The surface this nanobody covers is a mixed one: parts of several helices and the loops beside them, where exposed phenylalanines and prolines sit among lysines, an arginine and acidic residues. It belongs to a thioredoxin domain-containing protein from Saccharomycetales. Everything said here about structure or binding is inferred by computation; none of it has been observed in an experiment.

The target chain reads: MYSLARSIPRVQLTANVFRNSLRTYVAVGDKIPHTTVYEGSPGNEVDLAEETASGKSIVIGVPGAFSPGCSKSHVPGFIKNVRAFNDKGYQKFFVVAVNDAFVTKAWGDQLLESIAGQQIRFIADPSGAFTKDLDLLFDASKFFGNERSKRYALIVEDGEVKKTFVEPDNTSVEVSSAAKVLDEA

The nanobody starts as: EVQLVESGGGLVEAGGSLRLSCVASGLTDDTIYMAWFRQVPGQEREFVSHINLDTGITYYADSVKGRFTISRDNAKNAMYLQMNELKPDDTAVYYCAALEYFDYSASDPEDYSFWGQGTQVTVSS

A model of the two together, with the target as the first chain:
Amino acid sequence: MYSLARSIPRVQLTANVFRNSLRTYVAVGDKIPHTTVYEGSPGNEVDLAEETASGKSIVIGVPGAFSPGCSKSHVPGFIKNVRAFNDKGYQKFFVVAVNDAFVTKAWGDQLLESIAGQQIRFIADPSGAFTKDLDLLFDASKFFGNERSKRYALIVEDGEVKKTFVEPDNTSVEVSSAAKVLDEA
Amino acid sequence: EVQLVESGGGLVEAGGSLRLSCVASGLTDDTIYMAWFRQVPGQEREFVSHINLDTGITYYADSVKGRFTISRDNAKNAMYLQMNELKPDDTAVYYCAALEYFDYSASDPEDYSFWGQGTQVTVSS
Repeated sequence: MYSLARSIPRVQLTANVFRNSLRTYVAVGDKIPHTTVYEGSPGNEVDLAEETASGKSIVIGVPGAFSPGCSKSHVPGFIKNVRAFNDKGYQKFFVVAVNDAFVTKAWGDQLLESIAGQQIRFIADPSGAFTKDLDLLFDASKFFGNERSKRYALIVEDGEVKKTFVEPDNTSVEVSSAAKVLDEA
Repeated sequence: EVQLVESGGGLVEAGGSLRLSCVASGLTDDTIYMAWFRQVPGQEREFVSHINLDTGITYYADSVKGRFTISRDNAKNAMYLQMNELKPDDTAVYYCAALEYFDYSASDPEDYSFWGQGTQVTVSS
């Protein structure tokens, strides 16, 4: 039975309700989770918390590798602006997709055409566990057949999230575009 | 098949208002975005605004933000663009467009599959 029924102070019930009600995605001040992700192959593990632990980084989440918005607008915007980000001290860029590492590698190889673009690392979150730890999964079953990442960007400094840019409709390239992120970096 | 018919264009003095309408038929659950674009002769179509039909969330080009409002009447299968504080630079042919499937930029006219015929808006100084 509810431990709350007759003897639990209202403060404790309120605290539990507040914890359960704080269902926001990643917020300013949060740390990047240590959840294992992959780069290049399923056997090549990456810890994005360690990769972002020092310096200035941009973490970019996309609904799917090879999909039109990701391939034609969102990621190319960051590729084109790498030098402008470098001028502001951002040297590390991670594109994360709920795909396997073979897919993300092939996608990254297709998109990268310059030395500046090679600062952008393409990261696989095949189970969605990293994206789930950020609370940025959404049900994309209609078009992708599974849960996928909302479209987002994070400004990360010394392992701490400083700004979040999460698409309200999950998928459009509007608030998380490279231009918008650069303007606030 | 999705069919789109715009109306409500015309001549208006600078600082004035117009309301554009787009009546849609043949919308399906696969139609995710409806949008307004505009075009000046000799230029590419320019994004104005879109609405996500699943979430109701709207987005605006920086040049029209605060002045234009996109809205929808689901019962009439209609989309509207309320244009306030019109400027001569807003003079263009305005197009209603529809996009199926969700993972597109929604601001790129080349991603849109269905288009209306356009309605002329002329803003005099």

Numbering runs sequentially along each chain, so the nanobody positions are not those of a standard antibody scheme. In the starting model, CDR3 does much of the work. Its Phe102 lies against Phe143, Phe144 and Thr171 of the target, while its Asp103 forms a salt bridge with target Arg151. CDR1 and CDR2 reach the target's Lys142 and the loop from Pro168 to Glu174.

The first round combines four CDR3 substitutions: Phe102→Met, Asp103→Pro, Tyr104→Phe and Ser107→Arg. Once they are in the sequence, predicted affinity will be lower, so the starting design remains the baseline. The old side chains touch the target's phenylalanine pair, Arg151, Pro68 and Glu174 respectively, and the variant yields no reliable pose to replace those contacts. A likely contributor is Pro103, which has no charge to offer Arg151, though the four changes cannot be separated.

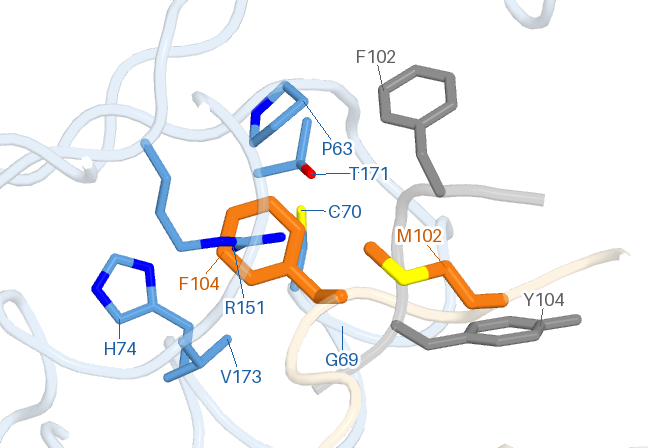
Close-up of Tyr104→Phe and Phe102→Met laid onto the earlier design's pose, with old side chains gray, new ones orange and target residues, including Arg151, Thr171 and Val173, blue. Only one of the repeated predictions is pictured each time, with dashes for its possible hydrogen bonds; the description keeps to bonds found in a majority of the models.

The next round brings together Asp30→Asn in CDR1, Ile57→Pro in CDR2, and Phe102→Leu and Ser105→Trp in CDR3. Checked in silico, the combination looks like a binder downgrade, and the baseline stands. Ile57 rests on target Pro168 and Asp169, and Phe102 on the two phenylalanines; Asp30 and Ser105 have only marginal contacts. The variant's own interface is not modelled with confidence. Leu102 keeps the nonpolar character but loses the aromatic ring, which may matter beside Phe143 and Phe144.

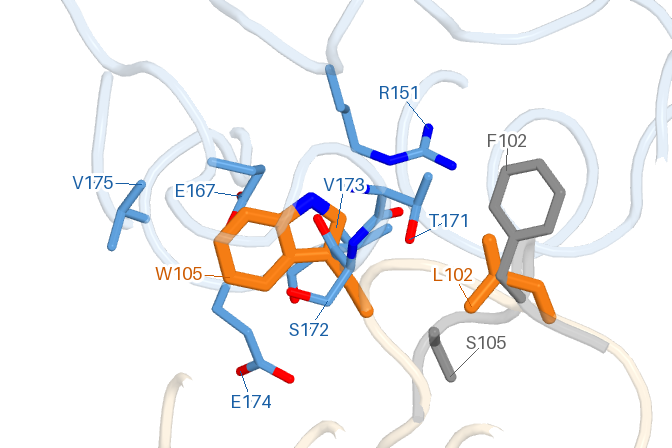
Close-up of Phe102→Leu and Ser105→Trp laid onto the earlier design's pose, with target residues including Thr171, Val173 and Glu174.

Round three makes a single substitution in CDR2, Ile57→Val. For this variant, binding to the target probably improves, and it becomes the new baseline. Both side chains pack against target Pro168 and Asp169, so the list of contacts doesn't explain the gain. Valine is the smaller of two nonpolar side chains, and perhaps it simply fits this spot with less crowding.

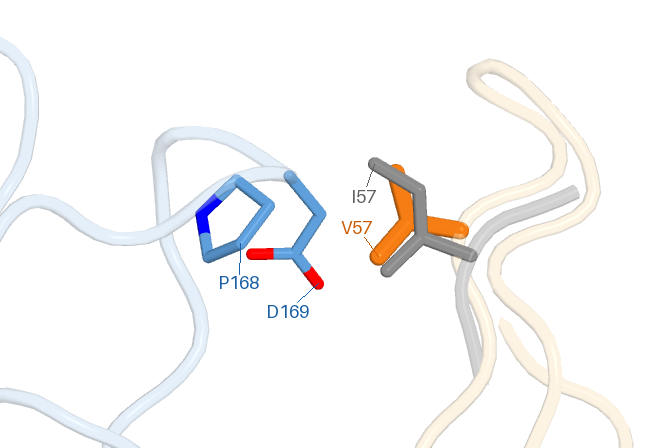
Close-up of Ile57→Val beside target residues Pro168 and Asp169.

Round four joins Asp29→Leu in CDR1, Asp54→Gln in CDR2 and Tyr104→Phe in CDR3. With these in place, the binder is predicted to underperform the baseline, which is kept. Asp29 makes a backbone hydrogen bond to target Lys142, Asp54 forms a salt bridge with that same lysine, and Tyr104 sits on Pro68. No dependable pose emerges for the variant. Glutamine is polar but uncharged, so losing the attraction between Asp54 and Lys142 is a plausible part of the cost.

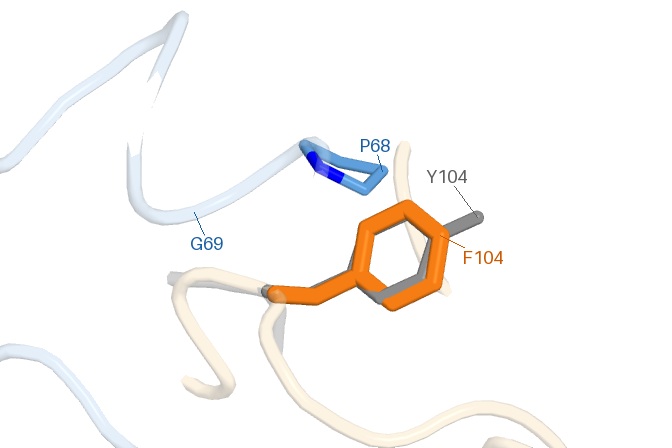
Close-up of Tyr104→Phe beside target residues Pro68 and Gly69.

Round five tests Ile32→Phe in CDR1, Asp54→Ser and Val57→Ala in CDR2, and Tyr104→Phe in CDR3. Once this set is in the sequence, affinity will be much lower by prediction, and the baseline doesn't move. Ile32 packs on target Phe143, Val57 on Pro168 and Asp169, and Tyr104 on Pro68; where their replacements settle is uncertain. Serine, like glutamine before it, cannot supply the negative charge that Asp54 presents to Lys142, which may explain some of the drop.

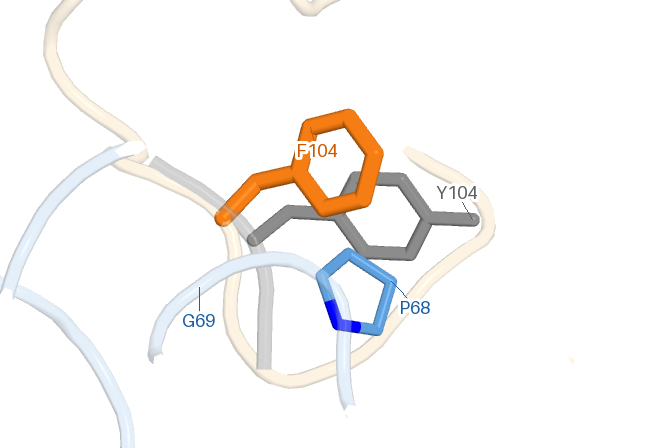
Close-up of Tyr104→Phe, here from the round that also changes positions 32, 54 and 57, with target residues Pro68 and Gly69.

Round six changes one CDR3 residue, Ala106→Pro. Checked in silico, it looks like a binder upgrade and is carried forward as the baseline. Ala106 only grazes target Glu174, whereas Pro106 packs on Ser172, probably because its nonpolar side chain is larger. Neighbors gain too: Tyr33 now packs on Ser172, Tyr104 forms a backbone-to-backbone hydrogen bond with Val173, and Ser105 hydrogen-bonds to Ser73.

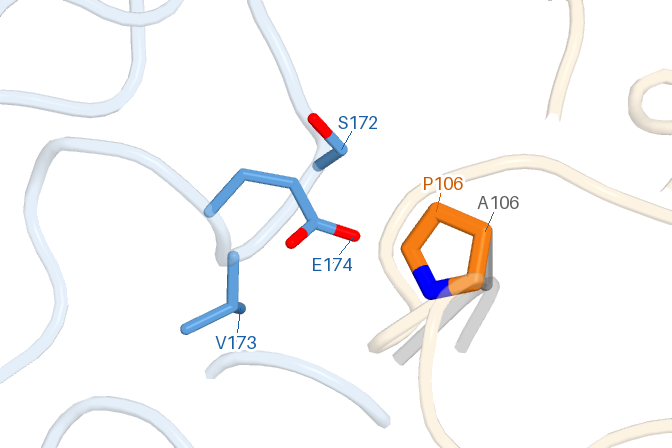
Close-up of Ala106→Pro beside target residues Ser172, Val173 and Glu174.

Round seven applies three CDR3 substitutions, Tyr104→Gly, Asp111→Asn and Tyr112→Met. For this variant, binding to the target probably improves, and the baseline passes to it. Gly104 gives up the packing on target Pro68 but keeps the backbone hydrogen bond with Val173, which needs no side chain. Asp111 has only a weak contact with Lys72, Asn111 has none that lasts, and position 112 is free of the target before and after. Asp103 gains packing on Thr171 while losing a backbone hydrogen bond with Gly69. These mixed changes don't account for the gain, nor show which substitution brings it.

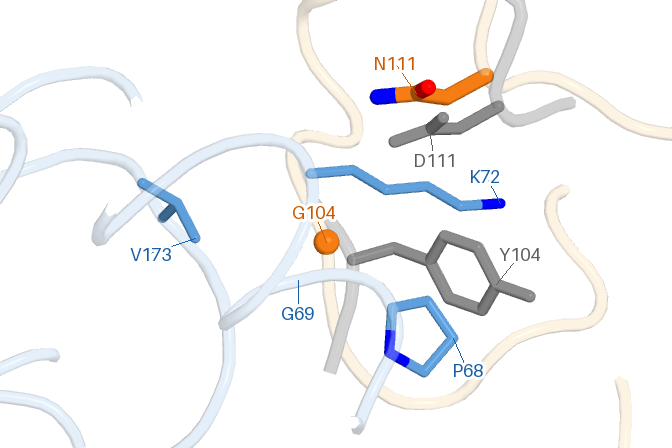
Close-up of Tyr104→Gly and Asp111→Asn, with target residues Pro68, Gly69, Lys72 and Val173.

Round eight puts isoleucine back at the CDR2 position, Val57→Ile, in the current sequence. With it in place, the binder is predicted to fall far short of the baseline, which is retained. Ile57 still packs on target Pro168 and Asp169, but nearby Asn52 loses both its hydrogen bond to Asp169 and its packing there. The larger side chain may be crowding Asn52 away from the target.

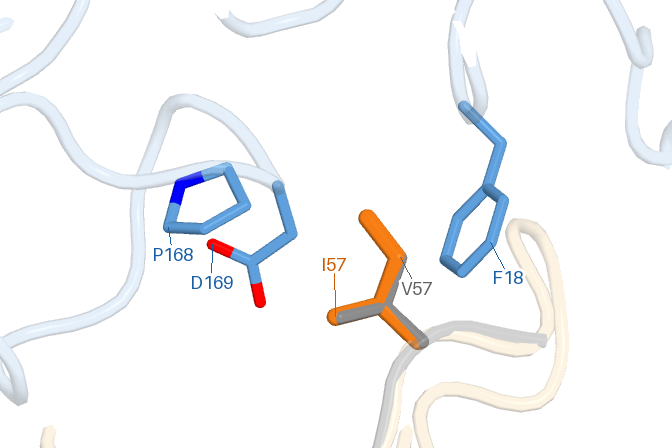
Close-up of Val57→Ile, with the old binder laid onto the new pose, beside target residues Phe18, Pro168 and Asp169.

Round nine pairs two CDR1 substitutions, Asp30→Ser and Ile32→Tyr. Once both are in the sequence, predicted affinity will be higher, and the pair joins the baseline. Position 30 has no lasting contact either way. Tyr32 packs on target Phe143 as Ile32 does, and an aromatic ring may suit that partner better, although Phe32 appears in a losing combination earlier. Elsewhere, Asp54 gains packing on Lys142, Asp103 packs on Gly69, and Ser105's side chain hydrogen-bonds to the backbone of Val173.

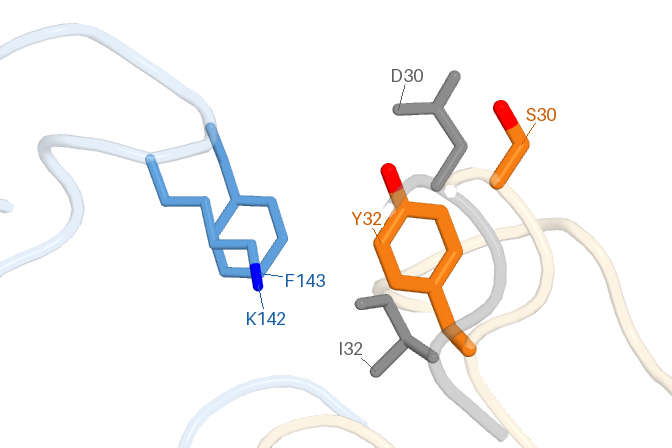
Close-up of Ile32→Tyr and Asp30→Ser beside target residues Lys142 and Phe143.

Round ten returns to CDR2 with Val57→Leu alone. Checked in silico, it looks like a severe binder downgrade, so valine stays in the baseline. Leu57 keeps the contacts with target Pro168 and Asp169, yet the surroundings suffer: Tyr33 loses its hydrogen bond to Thr171, Asn52 its packing on Asp169, and Asp54 its packing on Lys142. As with isoleucine, the extra bulk is the likely trouble.

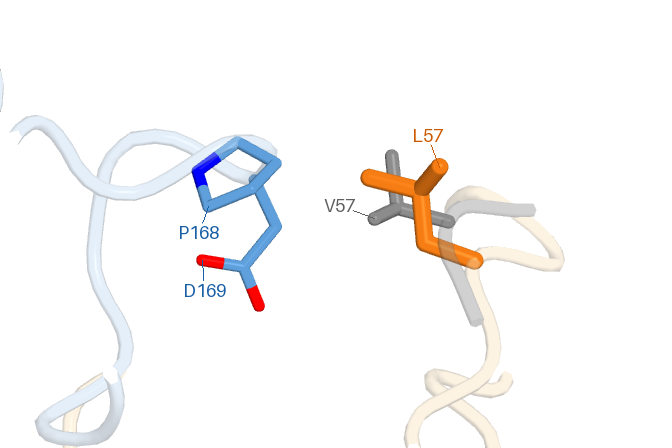
Close-up of Val57→Leu beside target residues Pro168 and Asp169.

Round eleven makes four CDR3 substitutions: Tyr101→Ser, Ser105→Met, Glu110→Asp and Ser113→Asp. For this variant, binding to the target probably improves, and all four enter the baseline. Tyr101 packs on target Pro68, while Ser101 hardly reaches it. Met105 loses serine's hydrogen bond to the Val173 backbone but still packs on that residue, where its longer nonpolar side chain may be a better match. Positions 110 and 113 lack steady contacts throughout, and the individual contributions remain unknown.

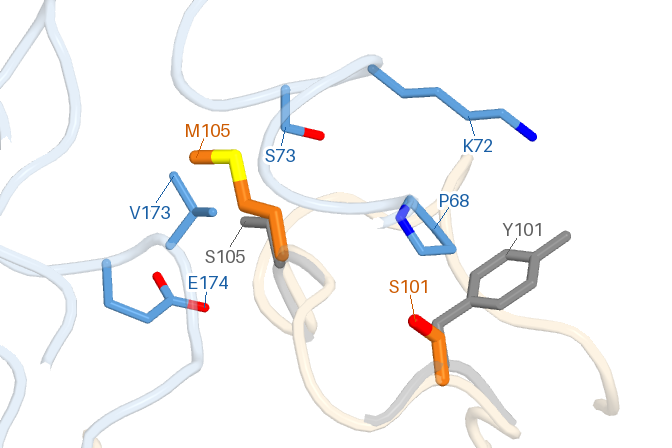
Close-up of Ser105→Met and Tyr101→Ser, with target residues including Pro68, Ser73 and Val173.

Round twelve alters four CDR3 positions: Phe102→Tyr, Asp103→Ile, Gly104→Ala and Ser107→Pro. With these in place, the binder is predicted to underperform the baseline by a wide margin, and none is kept. Asp103 has by now a salt bridge with target Arg151 and side-chain hydrogen bonds to Ser67 and the Gly69 backbone; Ser107 hydrogen-bonds to Glu174. The variant's pose is too uncertain to compare. Ile103, being nonpolar, cannot replace those polar and charged interactions, a probable source of much of the loss.

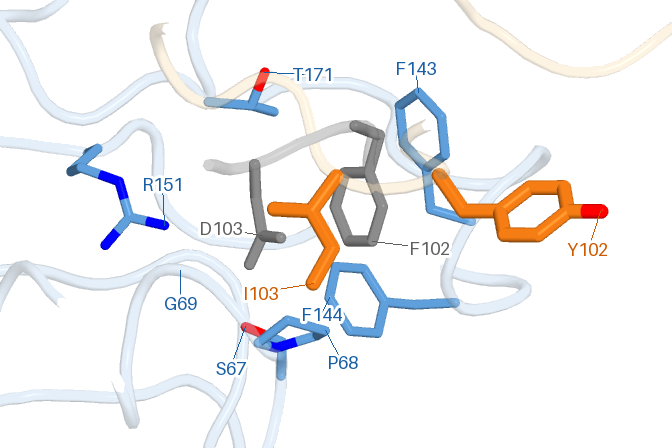
Close-up of Asp103→Ile and Phe102→Tyr laid onto the earlier design's pose, with target residues including Ser67, Phe143, Phe144 and Arg151.

Round thirteen combines Tyr33→Asp in CDR1, Tyr59→Asp in CDR2, and Phe102→Val and Ser107→Thr in CDR3. Once they are in the sequence, affinity will be far lower by prediction, and the baseline holds. Tyr33 hydrogen-bonds to target Asp169 and Thr171, and Tyr59 packs on Glu174. The variant gives no trustworthy pose, but placing new negative charges near Asp169 and Glu174 probably invites repulsion.

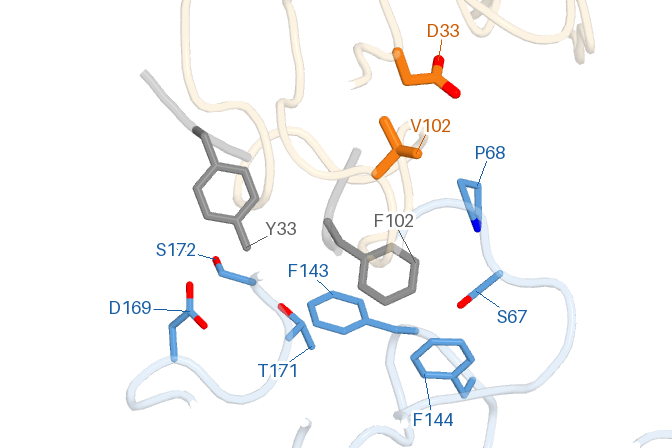
Close-up of Phe102→Val and Tyr33→Asp, with target residues including Phe143, Phe144, Asp169 and Thr171.

Round fourteen takes Tyr32→Ile in CDR1 with Ser101→Tyr, Met105→Pro and Ser107→Arg in CDR3. Checked in silico, the set looks like a drastic binder downgrade, and the baseline is unchanged. Tyr32 packs on target Phe143, Met105 on Val173, and Ser107 hydrogen-bonds to Glu174; the replacements have no clear placement. Losing the aromatic ring at position 32 may contribute, but the combination hides its share.

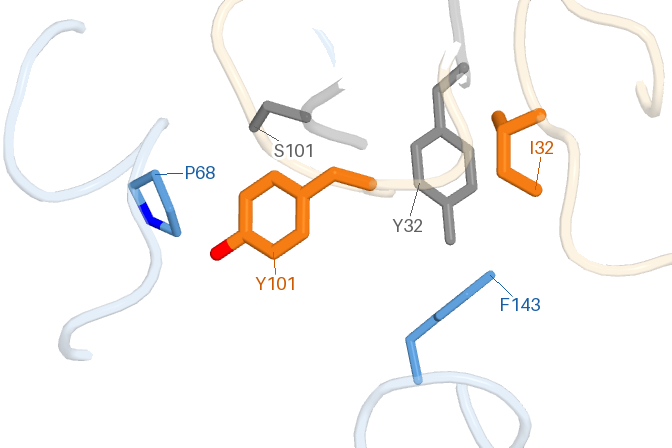
Close-up of Ser101→Tyr and Tyr32→Ile beside target residues Pro68 and Phe143.

Round fifteen isolates one CDR3 position with Ser101→Asn. For this variant, binding to the target probably persists about unchanged, so the baseline keeps serine. Asn101 packs on target Pro68, which Ser101 scarcely meets. The added contact seems to be worth little here.

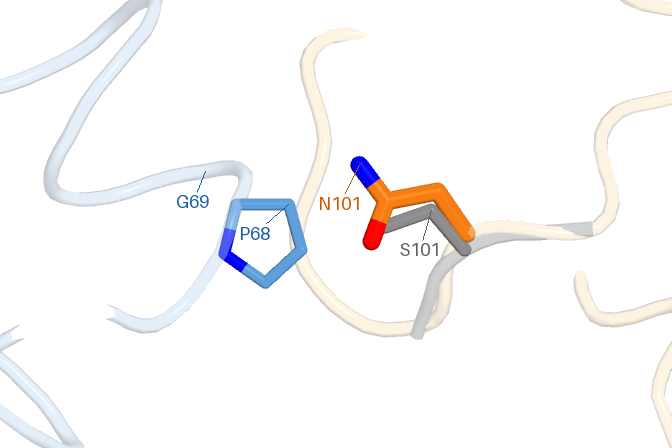
Close-up of Ser101→Asn beside target residues Pro68 and Gly69.

Round sixteen pairs Tyr59→His in CDR2 with Asp103→Gly in CDR3. With both in place, the binder is predicted to do far worse than the baseline, which again survives. His59 still packs on target Glu174. Gly103 retains only a backbone hydrogen bond to Arg151; the salt bridge and side-chain hydrogen bonds vanish. New contacts from Tyr33, Phe102 and Pro106 don't make up the difference. Glycine's lack of a charged side chain is the likeliest reason, though His59 may add to the loss.

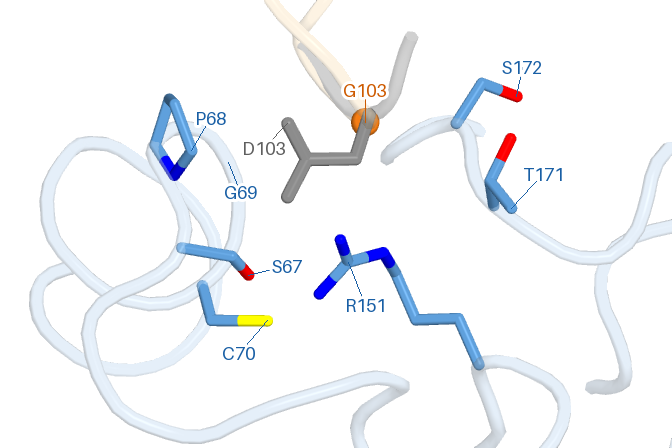
Close-up of Asp103→Gly, with target residues including Ser67, Gly69, Arg151 and Thr171.

The best design overall is the one from round eleven, predicted to bind far better than the start: EVQLVESGGGLVEAGGSLRLSCVASGLTDSTYYMAWFRQVPGQEREFVSHINLDTGVTYYADSVKGRFTISRDNAKNAMYLQMNELKPDDTAVYYCAALESFDGMPSDPDNMDFWGQGTQVTVSS

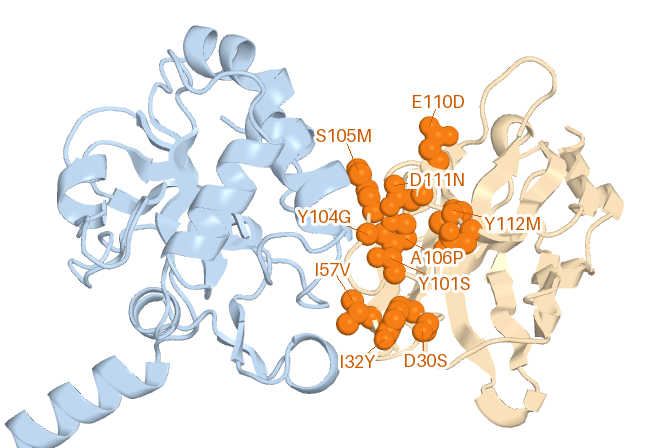
The whole final complex, with the target pale blue, the binder pale orange and the side chains that differ from the start shown as orange spheres.

The predictions favor a binder that keeps an acid at position 103, facing the target's Arg151, Ser67 and Gly69. Proline, isoleucine and glycine there all appear in losing combinations. Phe102 deserves similar caution: it covers Phe143, Phe144 and Thr171, and methionine, leucine, tyrosine and valine all fare badly, though never alone.

Position 57 gives the clearest lesson. Against Pro168 and Asp169, valine is favored over isoleucine and leucine in single-substitution tests, so a compact nonpolar side chain suits it, and added bulk seems to disturb Asn52. Alanine and proline also lose, but only in company.

Around these, the predictions favor Tyr32 against Phe143, a negative charge at position 54 for Lys142, and Tyr33 near Asp169 and Thr171, where another acid looks risky. Pro106 is supported by its own test; Met105 against Val173 is promising but unisolated. Ser107, beside Glu174, is best left alone, since arginine, proline and threonine all come with losses.

Contact with Pro68 matters less: the design improves in rounds that remove the tyrosines at 104 and 101, and asparagine at 101 restores packing without a predicted benefit. What to avoid, then, is trading away the charge at 103 or crowding position 57 merely to touch more of the surface.